The target is the HicB-like antitoxin of toxin-antitoxin system domain-containing protein.

Target sequence: MKFAPKGKGSGVKSHIFKVVIEEDRFEDGRKAYHASCPALWGCHTWGHTAEEALANIQEAVELYVEDLRAAGEPIPVDPDRGAVEWPSPSVAINV

Starting antibody Fv, numbered sequentially along each chain: VH: QVQLQQPGTDLVKPGASVKLSCKASGYGFTRRDIHWVKQRPGQGLEWIGNILPKTGITNQNEKFKNKATLTVDKSSSTAYMHLSSLTSEDSAVYYCAIIKAGLLYWGQGTTLTVSS VL: DIVMTQSQKFMSTSVGDRVSVTCKASQNIGNSVAWYQQKPGQSPKALIYSASTRLSGVPDRFTGSGSGTDFTLTISDVQSEDLTEYFCEQWDGPVITFGGGTKLEIK

A model of the two together, with the target as the first chain:
Amino acid sequence: MKFAPKGKGSGVKSHIFKVVIEEDRFEDGRKAYHASCPALWGCHTWGHTAEEALANIQEAVELYVEDLRAAGEPIPVDPDRGAVEWPSPSVAINV
Amino acid sequence: QVQLQQPGTDLVKPGASVKLSCKASGYGFTRRDIHWVKQRPGQGLEWIGNILPKTGITNQNEKFKNKATLTVDKSSSTAYMHLSSLTSEDSAVYYCAIIKAGLLYWGQGTTLTVSS
Amino acid sequence: DIVMTQSQKFMSTSVGDRVSVTCKASQNIGNSVAWYQQKPGQSPKALIYSASTRLSGVPDRFTGSGSGTDFTLTISDVQSEDLTEYFCEQWDGPVITFGGGTKLEIK
């Protein structure tokens, strides 16, 4: 019988990152949305809607963290830029 | 290992157009944006723009909006930059690059010479 | 667009010296600066990001400093292979801009 963890998992942490989504413009003047992650330098993406930009920045942050880990670099923890570490698994929702 | 292959040189006449290529390998092509950068001989670097291969979304430096058009071909993992109405001011090395942890990782560059 | 200015195109130095390359932003960009090295015939190579964070594998003699508008790349104990060109880069918003570059030459 396999046992599911009840909360804190040994060695499992959550990294939570603030993202910023702002209106921007494509080269042809159409409305666009620029998304960035302040705690991750150079983490930028775009979308045709705020919803697409949010999905795209989620993927960009995941890849950025992948890159940091592959390079042996620390994942930033910077509360002033909205990057925090939580000592257990977490779930986030956007409302 | 990530590689961005660019042809080493291209020679074109004023008034013509050219399509520069950047063939990517060693990573999931649609996962990383492609950036293009211009470097004139003895000059600094100018960012032209980027393209998100997954969606085709482009973001370009205003200076280049009427000069450069960025596209991708997902099936060949190749990014393209089309330069139109070439003049001697377009003679430069053109780099493609990807982003890894926020930093540019560059191809070898294509030296474009616009000469009559 | 944010203009990045490297006021000295050329700087003379000697092996073993300490030299500082400066970069000034046209507006406050926090620490949104990277530094690149470019050797002749090669593409640029990243050294420093977030103004002061050195990439793994970059020698300790390279140090980045500054915030806001004024940024500095310092090379202590200059080696002969360091006598090449350096660029700053900003990416605070959606547009990337570069400094004009600074070439280090033998005195």

Every structure and outcome here is a computed prediction, and none has been measured at the bench.

## Mutant 1: light-chain 91

Is light-chain Trp91Ser beneficial, detrimental or neutral? It is predicted to be detrimental, so the starting design stays the parent.

In CDR-L3, the tryptophan lies against target Gly42 and His44 and hydrogen-bonds to His44 through a backbone atom. Serine keeps only a backbone-to-backbone bond with Gly42, and heavy-chain Ala101 loses target Tyr64. Contacts gained elsewhere apparently cannot replace the broad ring.

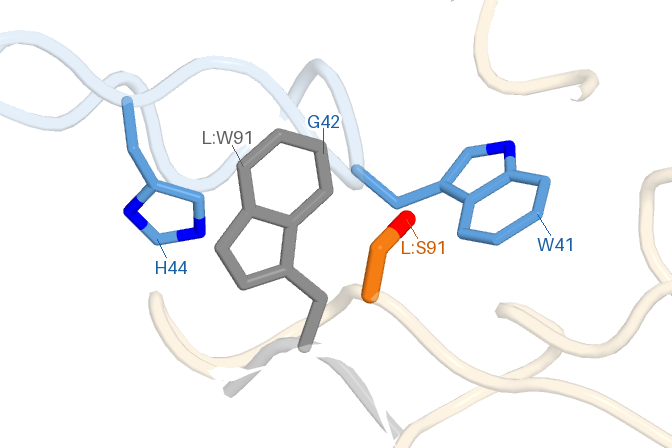
Light-chain Trp91Ser near target Trp41, Gly42 and His44, with the old side chain gray, the new one orange and target residues blue. In every panel, a dashed line is a polar contact in that particular model; the discussion ignores those that don't recur across predictions.

## Mutant 2: heavy-chain 57 and 58, light-chain 91

Do heavy-chain Ile57Lys and Thr58His, with light-chain Trp91Asn, improve binding? No, the prediction is a large regression, and the parent stays.

In CDR-H2, Ile57 nestles against target Phe26, Trp46 and His48. Lysine keeps only Trp46 of these, adding a salt bridge to target Glu52. His58 loses threonine's hydrogen bond to target Glu27. Light-chain Asn91 touches target Trp41 and Gly42 and still bonds to His44, but no longer rests against it. Lost nonpolar contact may matter, though no single change can be blamed.

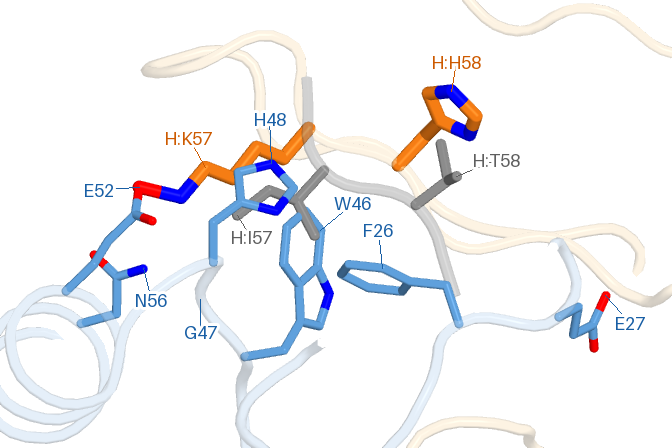
Heavy-chain Ile57Lys and Thr58His near target Phe26, Glu27, Trp46, His48 and Glu52.

## Mutant 3: heavy-chain 103, light-chain 50 and 93

How does heavy-chain Leu103Trp, combined with light-chain Ser50Tyr and Gly93Ser, fare against the parent? It fares worse in the model and is dropped.

Leu103 in CDR-H3 touches target Trp41, whereas tryptophan there finds no stable contact. Light-chain Tyr50 reaches Trp41, which serine only grazed, and position 93 remains peripheral. Losing the leucine's fit could outweigh the tyrosine's gain, but their effects are not separated.

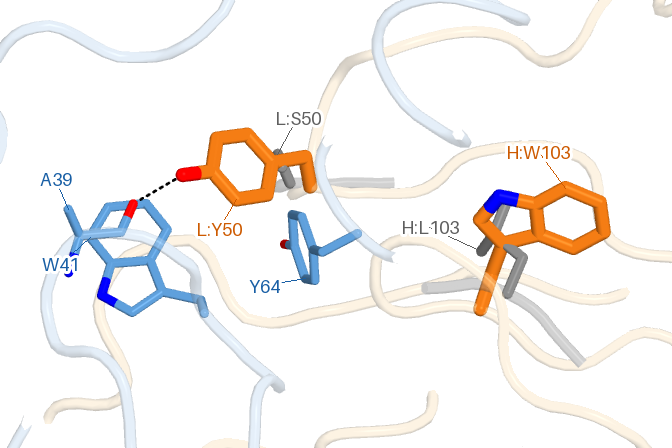
Light-chain Ser50Tyr and heavy-chain Leu103Trp near target Ala39, Trp41 and Tyr64, with the old binder overlaid on the new pose.

## Mutant 4: light-chain 50

Does light-chain Ser50Trp leave binding better or worse? Predicted binding is better, and this mutant becomes the parent.

Where serine in CDR-L2 hardly reached target Trp41, tryptophan lies against both Trp41 and Arg81. A large aromatic ring suits both an indole and an arginine's flat, charged end. Heavy-chain Gly102 and light-chain Tyr49 also engage Trp41, while light-chain Ser32 and Glu89 let go. Better coverage of this patch probably explains the gain.

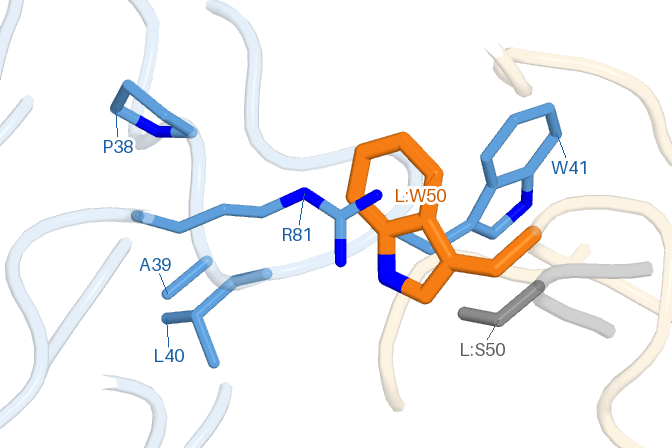
Light-chain Ser50Trp near target Pro38, Trp41 and Arg81.

## Mutant 5: heavy-chain 102

Would you call heavy-chain Gly102Arg beneficial, detrimental or neutral? The model finds it detrimental, so the parent is kept.

This CDR-H3 glycine makes a backbone hydrogen bond with target Trp41. Arginine trades it for contact with target Tyr64 and a salt bridge to Glu73. Heavy-chain Lys100 gains a bridge to target Asp67, but heavy-chain Ala101 loses Tyr64 and heavy-chain Arg31 loses its bridge to Glu66. The long side chain seems to disturb the loop's seating.

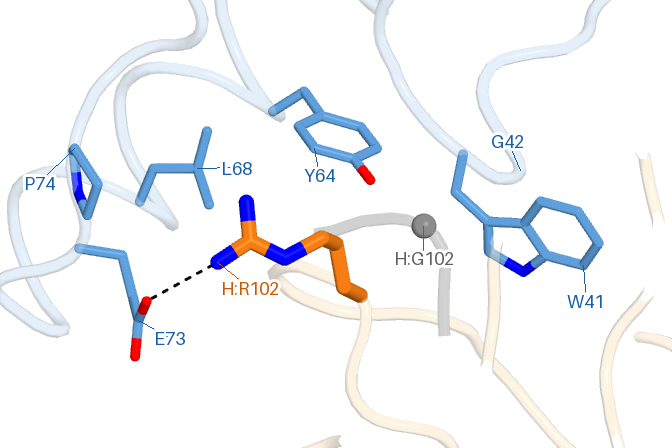
Heavy-chain Gly102Arg near target Trp41, Tyr64 and Glu73.

## Mutant 6: heavy-chain 59 and 99, light-chain 31

Are heavy-chain Asn59Arg and Ile99Thr, with light-chain Asn31Glu, an improvement? Yes, a predicted improvement, and all three pass into the new parent.

Arg59 in CDR-H2 keeps asparagine's contact with target Trp46, adding a salt bridge to Asp24 and a hydrogen bond to the Arg25 backbone. In CDR-L1, Glu31 turns a hydrogen bond with target Arg81 into a salt bridge. Heavy-chain position 99 goes from marginal contact to none that lasts. Matching opposite charges plausibly helps, although the credit belongs to the set.

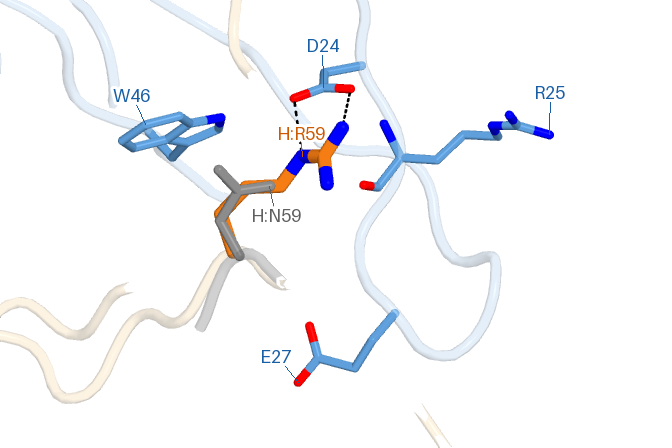
Heavy-chain Asn59Arg near target Asp24, Arg25, Glu27 and Trp46.

## Mutant 7: heavy-chain 101

How does heavy-chain Ala101Thr compare with the parent? It is expected to bind about equally and is not adopted.

Alanine in CDR-H3 touches target Tyr64 and makes backbone hydrogen bonds with Tyr64 and Asp67. Threonine's extra bulk also reaches Asp67 and Leu68, but the Asp67 bond goes, as do some contacts elsewhere. Gains and losses appear to cancel.

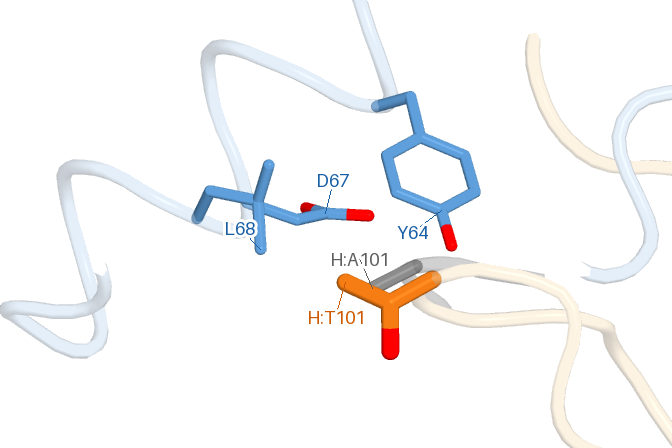
Heavy-chain Ala101Thr near target Tyr64, Asp67 and Leu68.

## Mutant 8: light-chain 50

Is binding better or worse with light-chain Trp50Ser? Worse, by prediction, so the parent keeps tryptophan.

The ring covers target Pro38, Trp41 and Arg81, while serine merely brushes Trp41. Heavy-chain Gly102 also loses its bond to Trp41. This reversal supports the value of a large aromatic here.

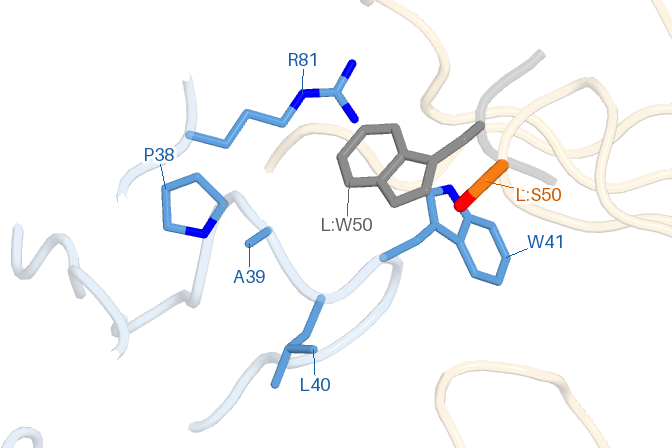
Light-chain Trp50Ser near target Pro38, Trp41 and Arg81.

## Mutant 9: heavy-chain 58

Is heavy-chain Thr58His helpful, harmful or neutral? It is computed to be neutral, and threonine stays.

Either residue hydrogen-bonds to target Glu27, and an added backbone bond from heavy-chain Gln60 to Glu27 brings no clear benefit. This hints that the other changes drove mutant 2's decline, although its parent was different.

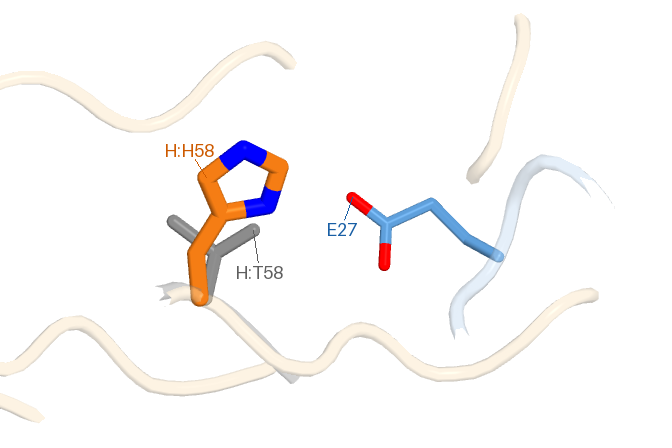
Heavy-chain Thr58His beside target Glu27.

## Mutant 10: heavy-chain 57

Does heavy-chain Ile57Arg improve on the parent? No, it is a predicted regression and is discarded.

Arginine keeps target Trp46 but gives up isoleucine's contacts with Phe26 and His48. Heavy-chain Thr58 and Arg59 lose their hydrogen bonds, and heavy-chain Glu62 comes close to the like-charged target Glu27. This ring-lined patch seems to prefer a branched hydrophobic residue to a long, charged one.

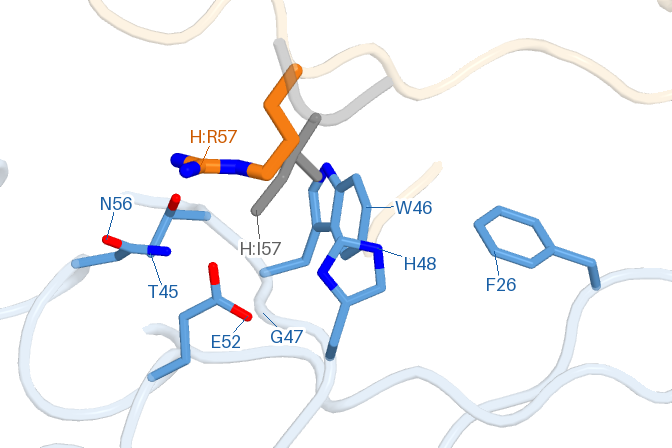
Heavy-chain Ile57Arg near target Phe26, Trp46 and His48.

## Mutant 11: light-chain 34

How does light-chain Ala34Trp fare? Its modelled binding is worse, so the parent stands.

Alanine in CDR-L1 already touches target Trp41. Tryptophan extends to Gly42 as well, but heavy-chain Gly102 and Leu103 both lose Trp41. The added ring probably crowds a space that CDR-H3 already helps to fill.

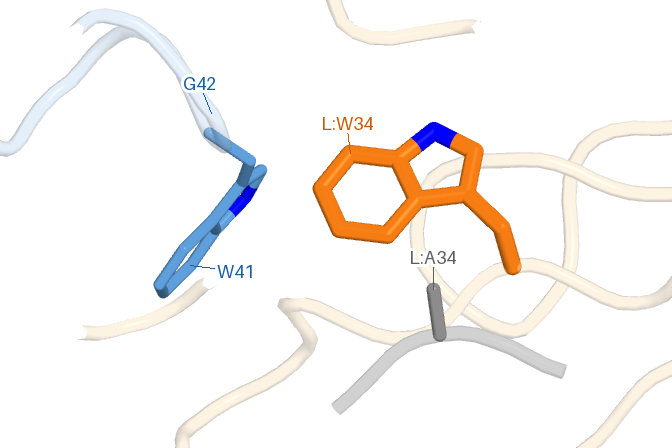
Light-chain Ala34Trp near target Trp41 and Gly42.

## Mutant 12: heavy-chain 33

With heavy-chain Asp33His, does the antibody hold the target more or less tightly than the parent does? More tightly, the model predicts, and this mutant becomes the parent.

Aspartate in CDR-H1 only skims target His44. Histidine hydrogen-bonds to target Thr45 and sits against Thr45 and Trp46, with no contacts lost elsewhere. Its ring offers both a polar group and a flat face, which likely suits this strand.

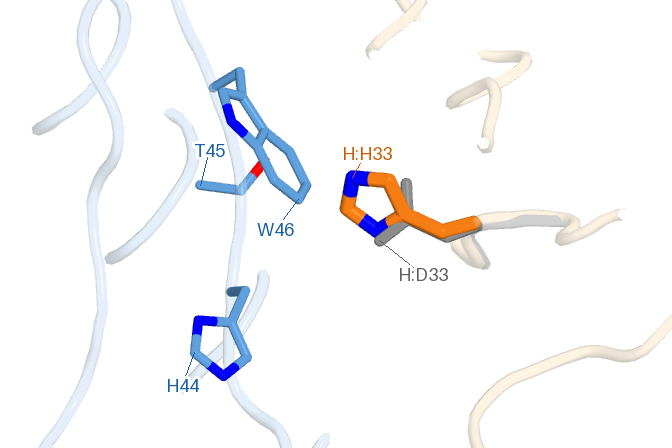
Heavy-chain Asp33His near target His44, Thr45 and Trp46.

## Mutant 13: light-chain 34

Is light-chain Ala34Glu beneficial, detrimental or neutral? The prediction is neutral, and alanine is retained.

Glutamate keeps the contact with target Trp41 and adds a hydrogen bond to it. However, heavy-chain Leu103 loses Trp41, and light-chain Ser56 loses its bond to target Glu73. The site apparently tolerates a slender, flexible side chain better than a bulky ring.

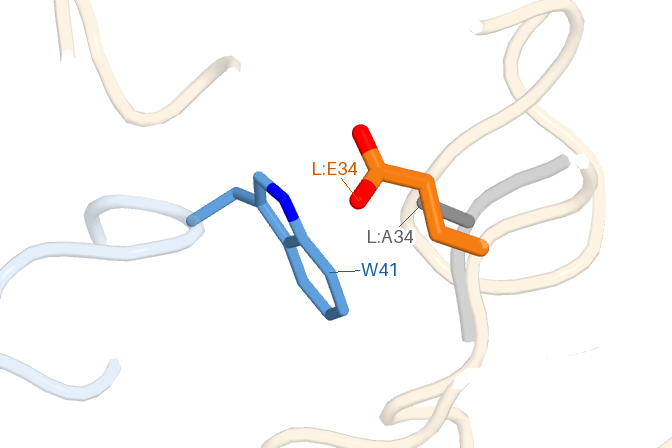
Light-chain Ala34Glu beside target Trp41.

## Mutant 14: light-chain 93

Is light-chain Gly93Leu an improvement? No, predicted binding declines, and the parent is unchanged.

Glycine in CDR-L3 lies at the fringe of target His34 and His44, and leucine only grazes His44. Heavy-chain His33 loses its bond to target Thr45. The local contacts do not explain the result well, though the loop may need glycine's flexibility.

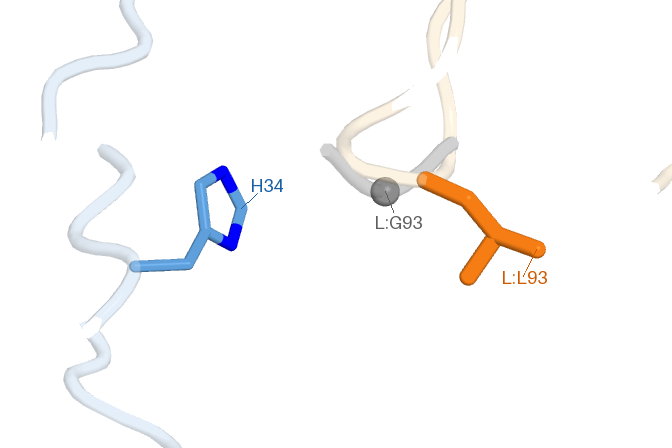
Light-chain Gly93Leu near target His34.

## Mutant 15: heavy-chain 57 and 59, light-chain 50

How do heavy-chain Ile57Thr and Arg59Lys, with light-chain Trp50Ser, fare against the parent? They fare worse in the prediction and are not kept.

Lys59 reproduces arginine's contacts with target Asp24, Arg25 and Trp46. Thr57, however, loses target Phe26 and scarcely reaches Trp46 and His48, while light-chain Ser50 uncovers the patch around target Trp41. These smaller residues are the likelier causes, and Trp50Ser has already been unfavorable alone.

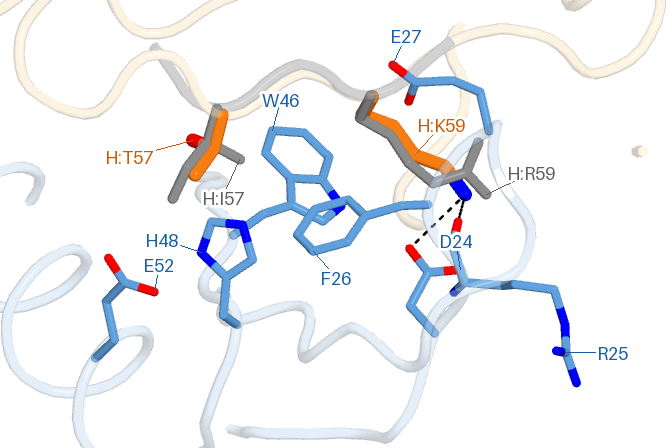
Heavy-chain Arg59Lys and Ile57Thr near target Asp24, Arg25, Phe26, Trp46 and His48.

## What the target wants

The best design is mutant 12, carrying heavy-chain Asp33His, Asn59Arg and Ile99Thr with light-chain Asn31Glu and Ser50Trp. It is predicted to bind far better than the start, with a confidently modelled interface.

Final sequence: VH: QVQLQQPGTDLVKPGASVKLSCKASGYGFTRRHIHWVKQRPGQGLEWIGNILPKTGITRQNEKFKNKATLTVDKSSSTAYMHLSSLTSEDSAVYYCAITKAGLLYWGQGTTLTVSS VL: DIVMTQSQKFMSTSVGDRVSVTCKASQNIGESVAWYQQKPGQSPKALIYWASTRLSGVPDRFTGSGSGTDFTLTISDVQSEDLTEYFCEQWDGPVITFGGGTKLEIK

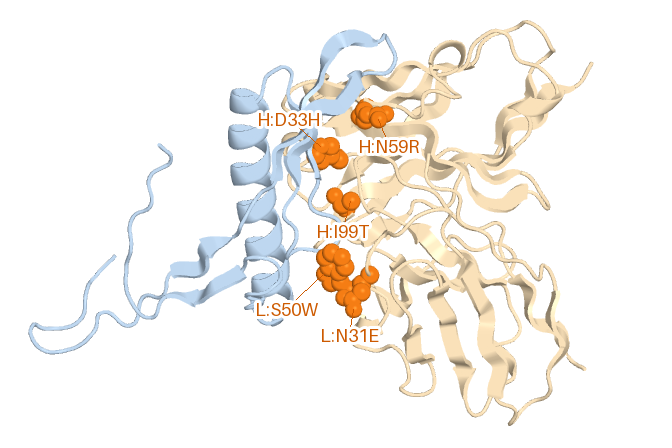
The whole final complex, with the target pale blue, the binder pale orange and side chains that differ from the start as orange spheres.

The predictions favor close coverage of target Trp41 and Trp46. Around Trp41, they favor large aromatics at light-chain 50 and 91, alongside heavy-chain Gly102 and Leu103, with alanine or glutamate at light-chain 34. Around Trp46, they favor hydrophobic isoleucine at heavy-chain 57 and histidine at heavy-chain 33.

Complementary charges surround these patches in the best model. Heavy-chain Arg59, Lys54, Arg31 and Arg32 pair with target Asp24, Glu59, Glu66 and Asp67 respectively, and light-chain Glu31 pairs with target Arg81. Heavy-chain 58 and 101 tolerate the modest substitutions tried.

The predictions disfavor shrinking light-chain Trp50 or Trp91, putting a long, charged residue at heavy-chain 57, crowding light-chain 34 with a ring, and placing large side chains at heavy-chain Gly102 or light-chain Gly93. They also argue against gaining a salt bridge at the cost of an existing close fit.